The target is a syntaxin N-terminal domain-containing protein from Bradyrhizobium.

Target sequence: MTELEVIAKNILGLKQLLRVAWEDLGSTHLGLSERREIRSQMRRAAADLHHALQDFQDEHDRLRKLHAEKCEKEAPRRVKLRLVD

Starting nanobody, numbered sequentially along the chain: QVQLVESGGSLVQPGGSLRLSCAASGRTSRINTMGWFRQAPGKEREFVAAINLNVLYTNYADSAKGRFTLSRDNTKNTVYLQMNSLKPDDTAVYYCAASRVYWNDDNIDDVDYWGQGTQVTVSS

The structures and binding effects described here all come from computation, not from measurement.

The first mutant puts aspartate in place of Arg30, glutamate in place of Leu56, tyrosine in place of Arg100 and leucine in place of Tyr102. Together they are predicted to reduce affinity sharply. No reliable complex emerges, so only the old contacts offer clues. Arg30 in CDR1 forms a salt bridge with the target's Glu3, which aspartate would likely repel, and leucine cannot reproduce the hydrogen bond from Tyr102 in CDR3 to the target's Asp48.

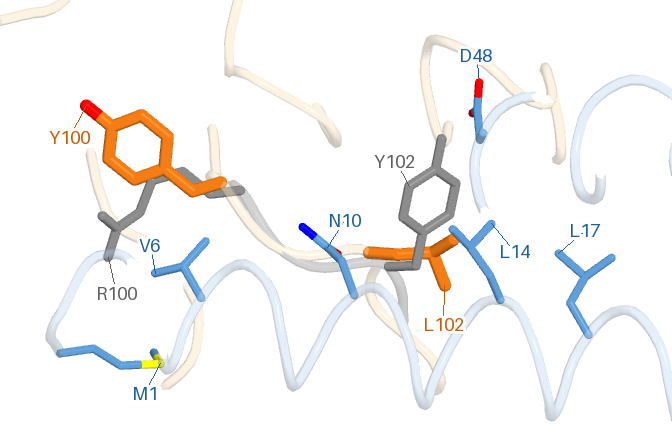
Leucine in place of Tyr102 and tyrosine in place of Arg100 near target Val6, Asn10, Leu14 and Asp48, with old side chains gray, new ones orange and target residues blue. Each close-up shows one of several predicted models, with close polar atoms joined by dashes; the text counts only contacts that most of the models share.

With aspartate in place of Asn32, glutamate in place of Tyr57, serine in place of Tyr102 and threonine in place of Asn104, the target is predicted to find the binder a far looser partner. The binding mode becomes uncertain. In the starting design, Tyr57 in CDR2 rests against target Leu17, and Tyr102 against target Asn10 and Leu14. Losing both rings plausibly strips away nonpolar contact, though the other mutations may contribute.

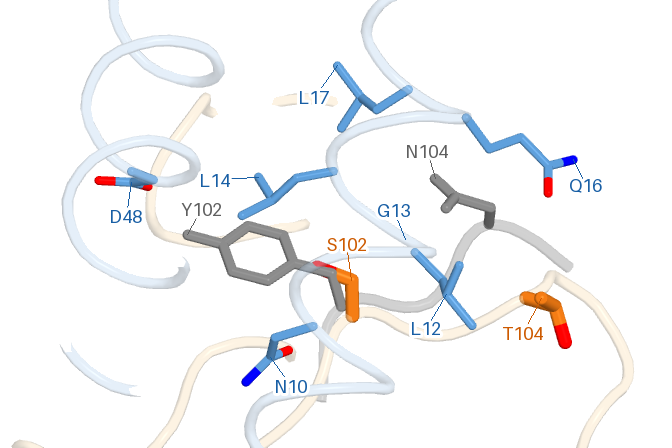
Serine in place of Tyr102 and threonine in place of Asn104, overlaid on the earlier pose, near target Asn10, Gly13, Leu14 and Asp48.

For glycine in place of Leu56, we'd expect stronger binding than the starting design's. This CDR2 position hydrogen-bonds to target Gln41 through its backbone, and glycine keeps that bond. Nearby, the binder's Asn54 gains a hydrogen bond to target Asp48, while its Tyr102 now meets target Gly13. Dropping the side chain may let the loop settle more comfortably. This mutant becomes the current lead.

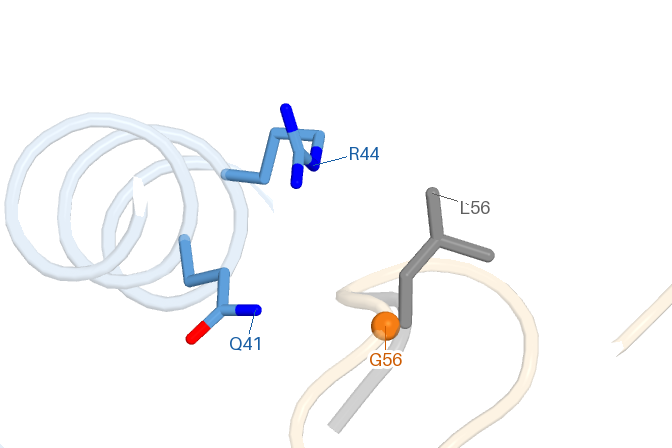
Glycine in place of Leu56, with target Gln41 and Arg44.

Leucine in place of Val55, arginine in place of Tyr57, valine in place of Arg100 and glycine in place of Tyr102 add up to a large predicted loss of affinity. The model cannot place this mutant with confidence. In the current lead, Val55 nestles among target Leu17, Gln41 and Ala45, where leucine may not fit. Tyr57 touches target Leu17 and Gln41 and hydrogen-bonds to Asp24, and glycine removes the whole Tyr102 side chain, so there are several possible causes.

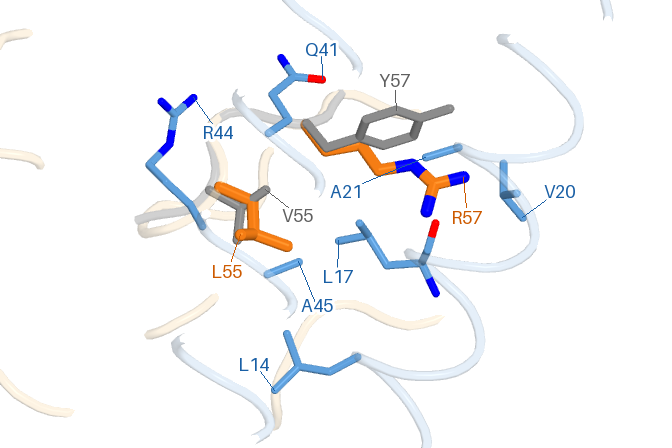
Leucine in place of Val55 and arginine in place of Tyr57, overlaid on the earlier pose, near target Leu17, Gln41 and Ala45.

Given isoleucine in place of Arg30, tyrosine in place of Asn54, tryptophan in place of Tyr102 and lysine in place of Asp105, the binder is predicted to be a much looser partner. No dependable pose results. Asp105 has no stable contact to lose, but isoleucine cannot pair with target Glu3, and both binder side chains that hydrogen-bond to target Asp48 are replaced by bulkier ones.

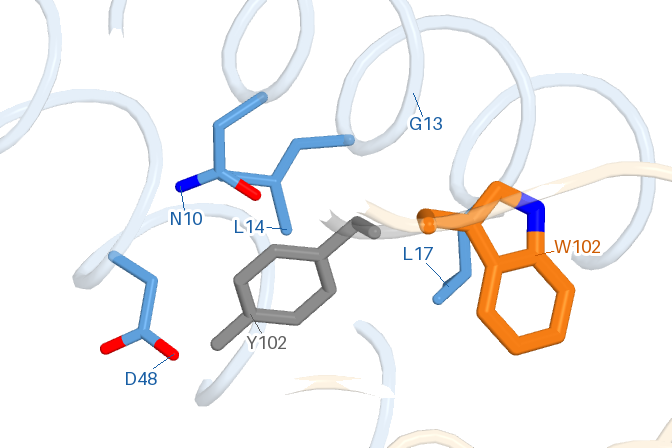
Tryptophan in place of Tyr102, with target Asn10, Gly13, Leu14 and Asp48.

With tryptophan alone in place of Arg100, we'd expect weaker binding than the current lead's. Tryptophan still lies against target Val6, but this CDR3 position loses its backbone hydrogen bond to target Asn10, and the binder's Asn54 loses its bond to target Asp48. The large ring probably nudges the binder out of position.

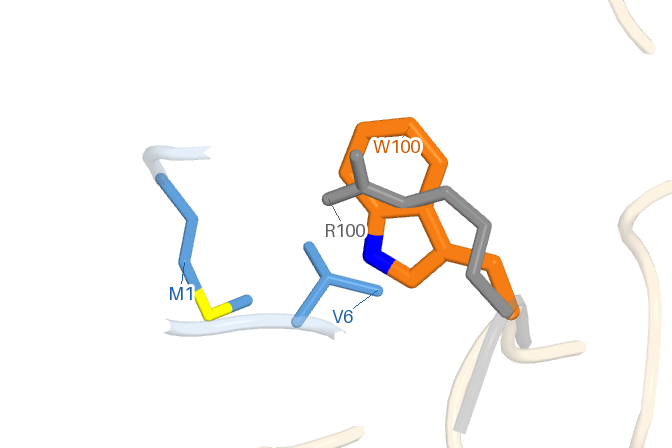
Tryptophan in place of Arg100, with target Met1 and Val6.

Isoleucine in place of Arg100 is predicted to be roughly affinity-neutral. It preserves both the contact with target Val6 and the backbone bond to target Asn10, suggesting that arginine's charge is dispensable here. The current lead stays as it is.

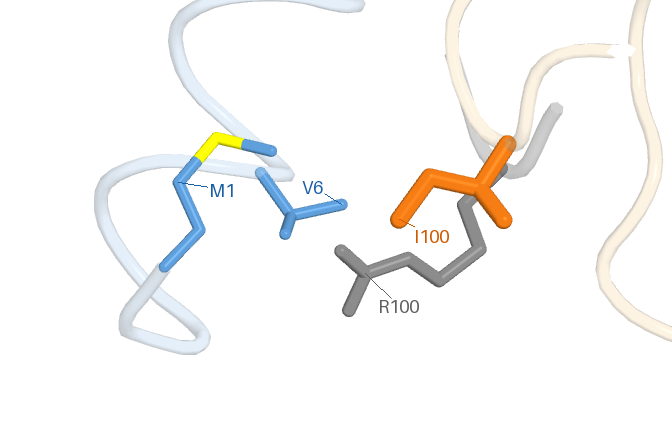
Isoleucine in place of Arg100, with target Met1 and Val6.

If the binder carries leucine in place of Asn52, histidine in place of Tyr57, tyrosine in place of Arg100 and isoleucine in place of Val101, the target is expected to find it a looser partner. Positions 52 and 101 keep their contacts. Histidine still touches target Leu17 but gives up Gln41 and Asp24, Tyr100 keeps the backbone bond to target Asn10 but leaves Val6, and Tyr102 slips off target Gly13. These losses may share the blame.

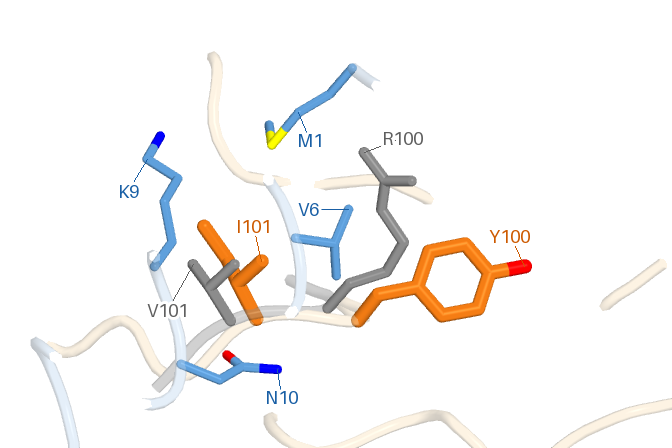
Isoleucine in place of Val101 and tyrosine in place of Arg100, with target Val6, Lys9 and Asn10.

For isoleucine in place of Asn52 with leucine in place of Val101, we'd expect much stronger binding than the current lead's. Ile52 in CDR2 only grazes target Leu17, less closely than asparagine does. Leu101 in CDR3 keeps target Val6 and Lys9 and trades Asn10 for Met1. The binder's Asn54 and Tyr102 both close in on target Asp48, although Tyr102 leaves Gly13. Leucine's longer reach may suit this largely nonpolar patch, but the mutations are not tested separately. Both carry forward into the current lead.

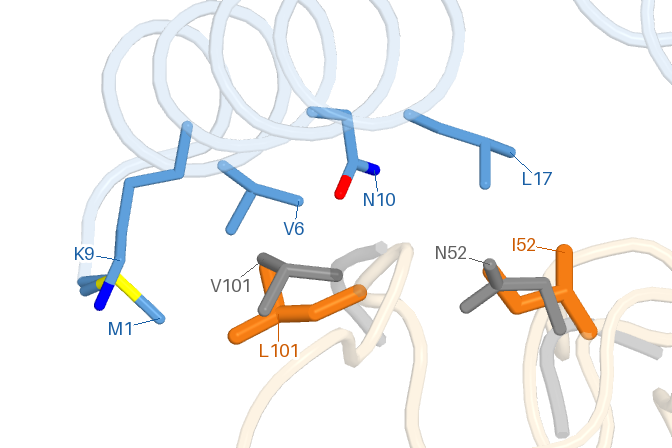
Leucine in place of Val101 and isoleucine in place of Asn52, with target Met1, Val6, Lys9 and Leu17.

Tyrosine in place of Asn54 with phenylalanine in place of Leu101 is predicted to reduce affinity. Phenylalanine touches the same target residues as leucine, and Ile52 moves up against target Leu17. Tyr54 keeps the backbone bond to target Arg44 but neither hydrogen-bonds to Asp48 nor sits against it. That is the most visible loss, though a cost from phenylalanine cannot be excluded.

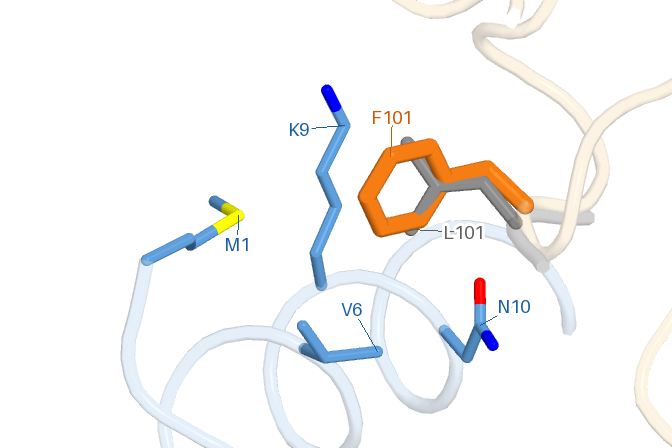
Phenylalanine in place of Leu101, with target Met1, Val6 and Lys9.

With serine in place of Leu101, the target is predicted to find the binder a far looser partner. Serine loses target Met1 and Val6 and only brushes Lys9 and Asn10, and closer contact between Ile52 and target Leu17 does not compensate. A small polar residue apparently cannot cover the surface offered by Met1, Val6 and the hydrocarbon stem of Lys9.

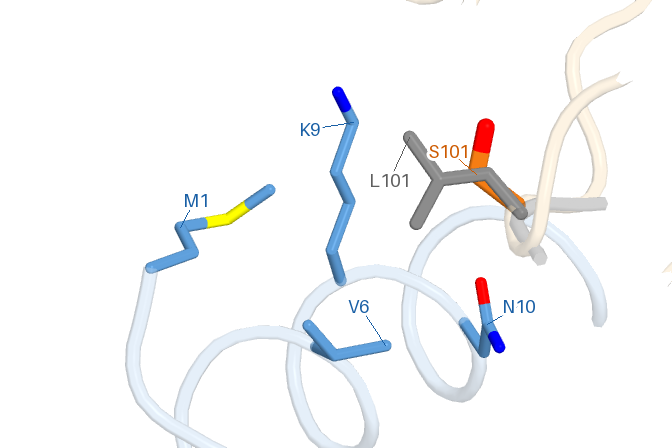
Serine in place of Leu101, with target Met1, Val6, Lys9 and Asn10.

For isoleucine in place of Asn104 with alanine in place of Asp110, both in CDR3, we'd expect binding on par with the current lead's. Asn104 only skims target Gly13 and Gln16, whereas isoleucine sits firmly against Gln16. Alanine gives up the salt bridge to target Lys9, and Asn54 eases away from target Asp48 while keeping its hydrogen bond. The gain and losses may cancel, and the pair is set aside.

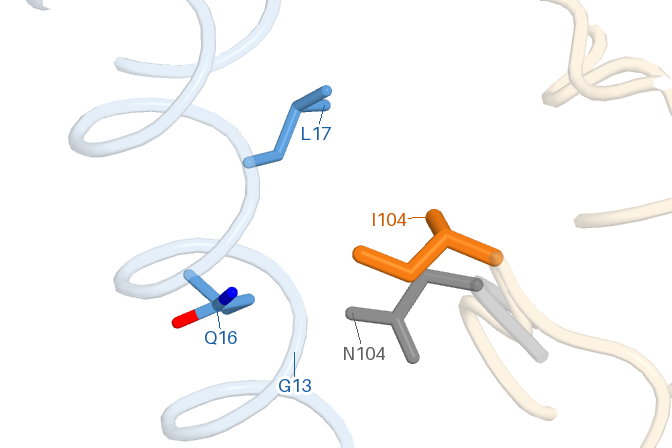
Isoleucine in place of Asn104, with target Gly13, Gln16 and Leu17.

Lysine in place of Val55 with tyrosine in place of Leu101 is predicted to cut affinity severely. The complex can no longer be modelled reliably. Lysine would bring a long, charged chain into valine's snug site beside target Arg44, and tyrosine a polar-tipped ring to the patch around target Val6. Either could be responsible.

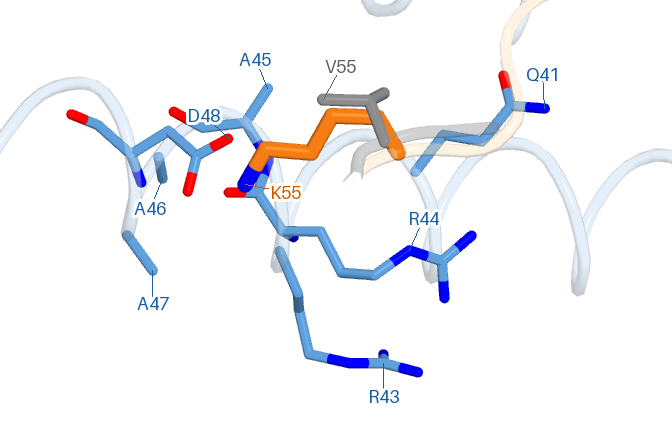
Lysine in place of Val55, overlaid on the earlier pose, near target Gln41, Arg44 and Ala45.

Given glutamine in place of Arg30, threonine in place of Ile52, glycine in place of Val55 and tyrosine in place of Leu101, the binder is expected to be a much looser partner. Again there is no trustworthy pose. Glutamine lacks the charge to pair with target Glu3, and glycine would vacate the space among target Leu17, Gln41 and Ala45. Tyr101 is shared with the previous mutant, but its own effect remains unknown.

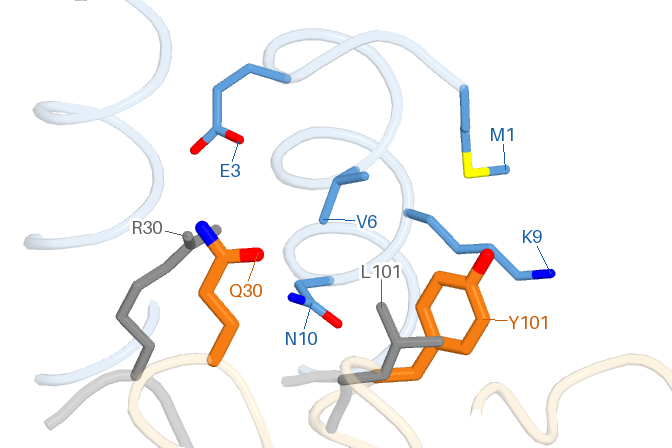
Tyrosine in place of Leu101 and glutamine in place of Arg30, with target Met1, Glu3, Val6 and Lys9.

With isoleucine in place of Arg100, leucine in place of Trp103, isoleucine in place of Asn104 and alanine in place of Asp110, we'd expect stronger binding than the current lead's. Ile100 retains arginine's contacts with target Val6 and Asn10, and Ile104 now reaches target Leu17 as well as Gln16. The salt bridge to target Lys9 goes, as does Leu101's contact with target Met1. Position 103 makes no lasting contact with either side chain. Since Ile100 and the Ile104–Ala110 pair look neutral in earlier mutants, Leu103 may help by reshaping CDR3, or the mutations may cooperate; the contacts do not settle it. All four join the current lead.

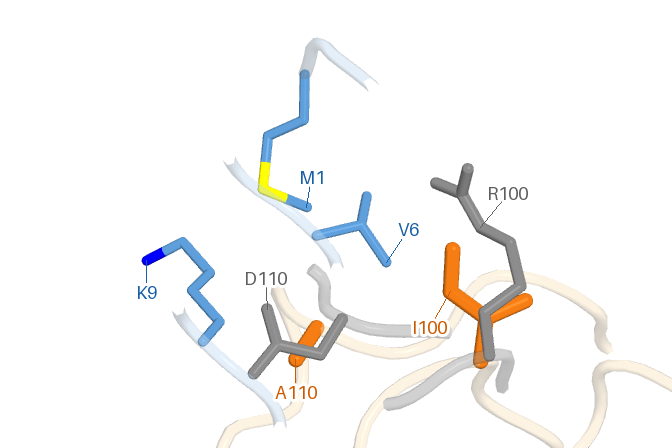
Isoleucine in place of Arg100 and alanine in place of Asp110, with target Met1, Val6 and Lys9.

Leucine in place of Tyr57 is predicted to reduce affinity. It still meets target Leu17, but the neighboring Gly56 loses its backbone bond to target Gln41. Tyrosine may therefore help position CDR2 as well as supplying nonpolar contact. The current lead keeps Tyr57.

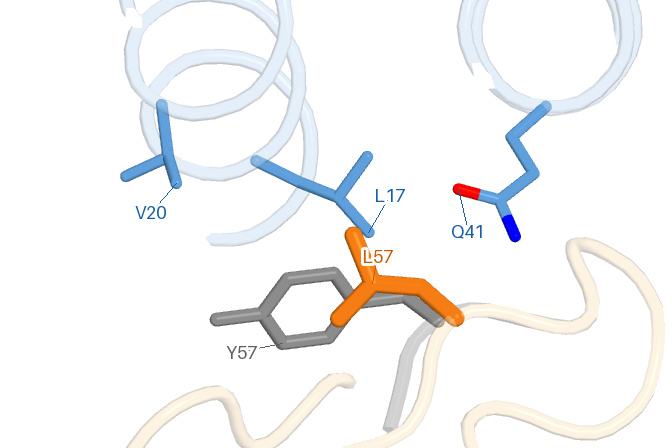
Leucine in place of Tyr57, with target Leu17, Val20 and Gln41.

The best design overall is that current lead, with Ile52, Gly56, Ile100, Leu101, Leu103, Ile104 and Ala110. Its interface is modelled with confidence, and it is predicted to bind far more strongly than the starting design.

Final sequence: QVQLVESGGSLVQPGGSLRLSCAASGRTSRINTMGWFRQAPGKEREFVAAIILNVGYTNYADSAKGRFTLSRDNTKNTVYLQMNSLKPDDTAVYYCAASILYLIDDNIDAVDYWGQGTQVTVSS

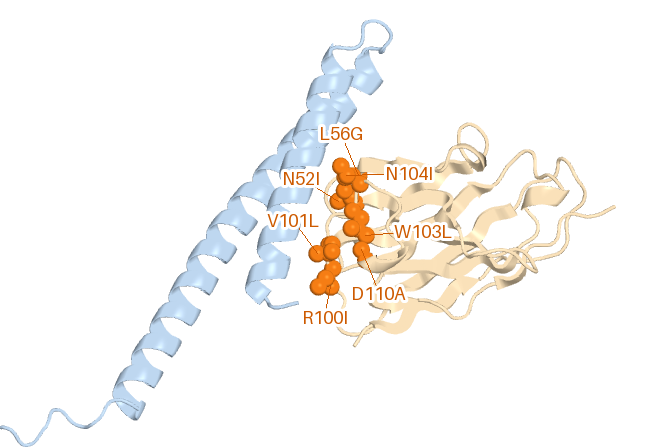
The final complex, with the target pale blue, the binder pale orange and side chains that differ from the start as orange spheres.

Against this largely helical site, the predictions favor aliphatic side chains in CDR3: leucine at 101 against target Lys9, with isoleucine accepted at 100 by Val6 and at 104 by Gln16 and Leu17. Tyr102 spans target Asn10, Leu14 and Asp48; every mutant replacing it fares far worse, though always alongside other mutations. In CDR2, they favor Asn54 for its hydrogen bond to target Asp48, compact Val55 among Leu17, Gln41 and Ala45, glycine at 56 and tyrosine at 57. Arg30 keeps its pairing with target Glu3, but like Asn54 and Val55 it is never changed alone. The salt bridge to target Lys9 appears expendable, and the effect of framework Arg72 lying near the like-charged target Arg44 is untested.

The predictions argue against serine at 101, tryptophan at 100 and leucine at 57, and more broadly against mutations that disturb the backbone hydrogen bonds to target Asn10 and Gln41 or the side-chain bonds to Asp48.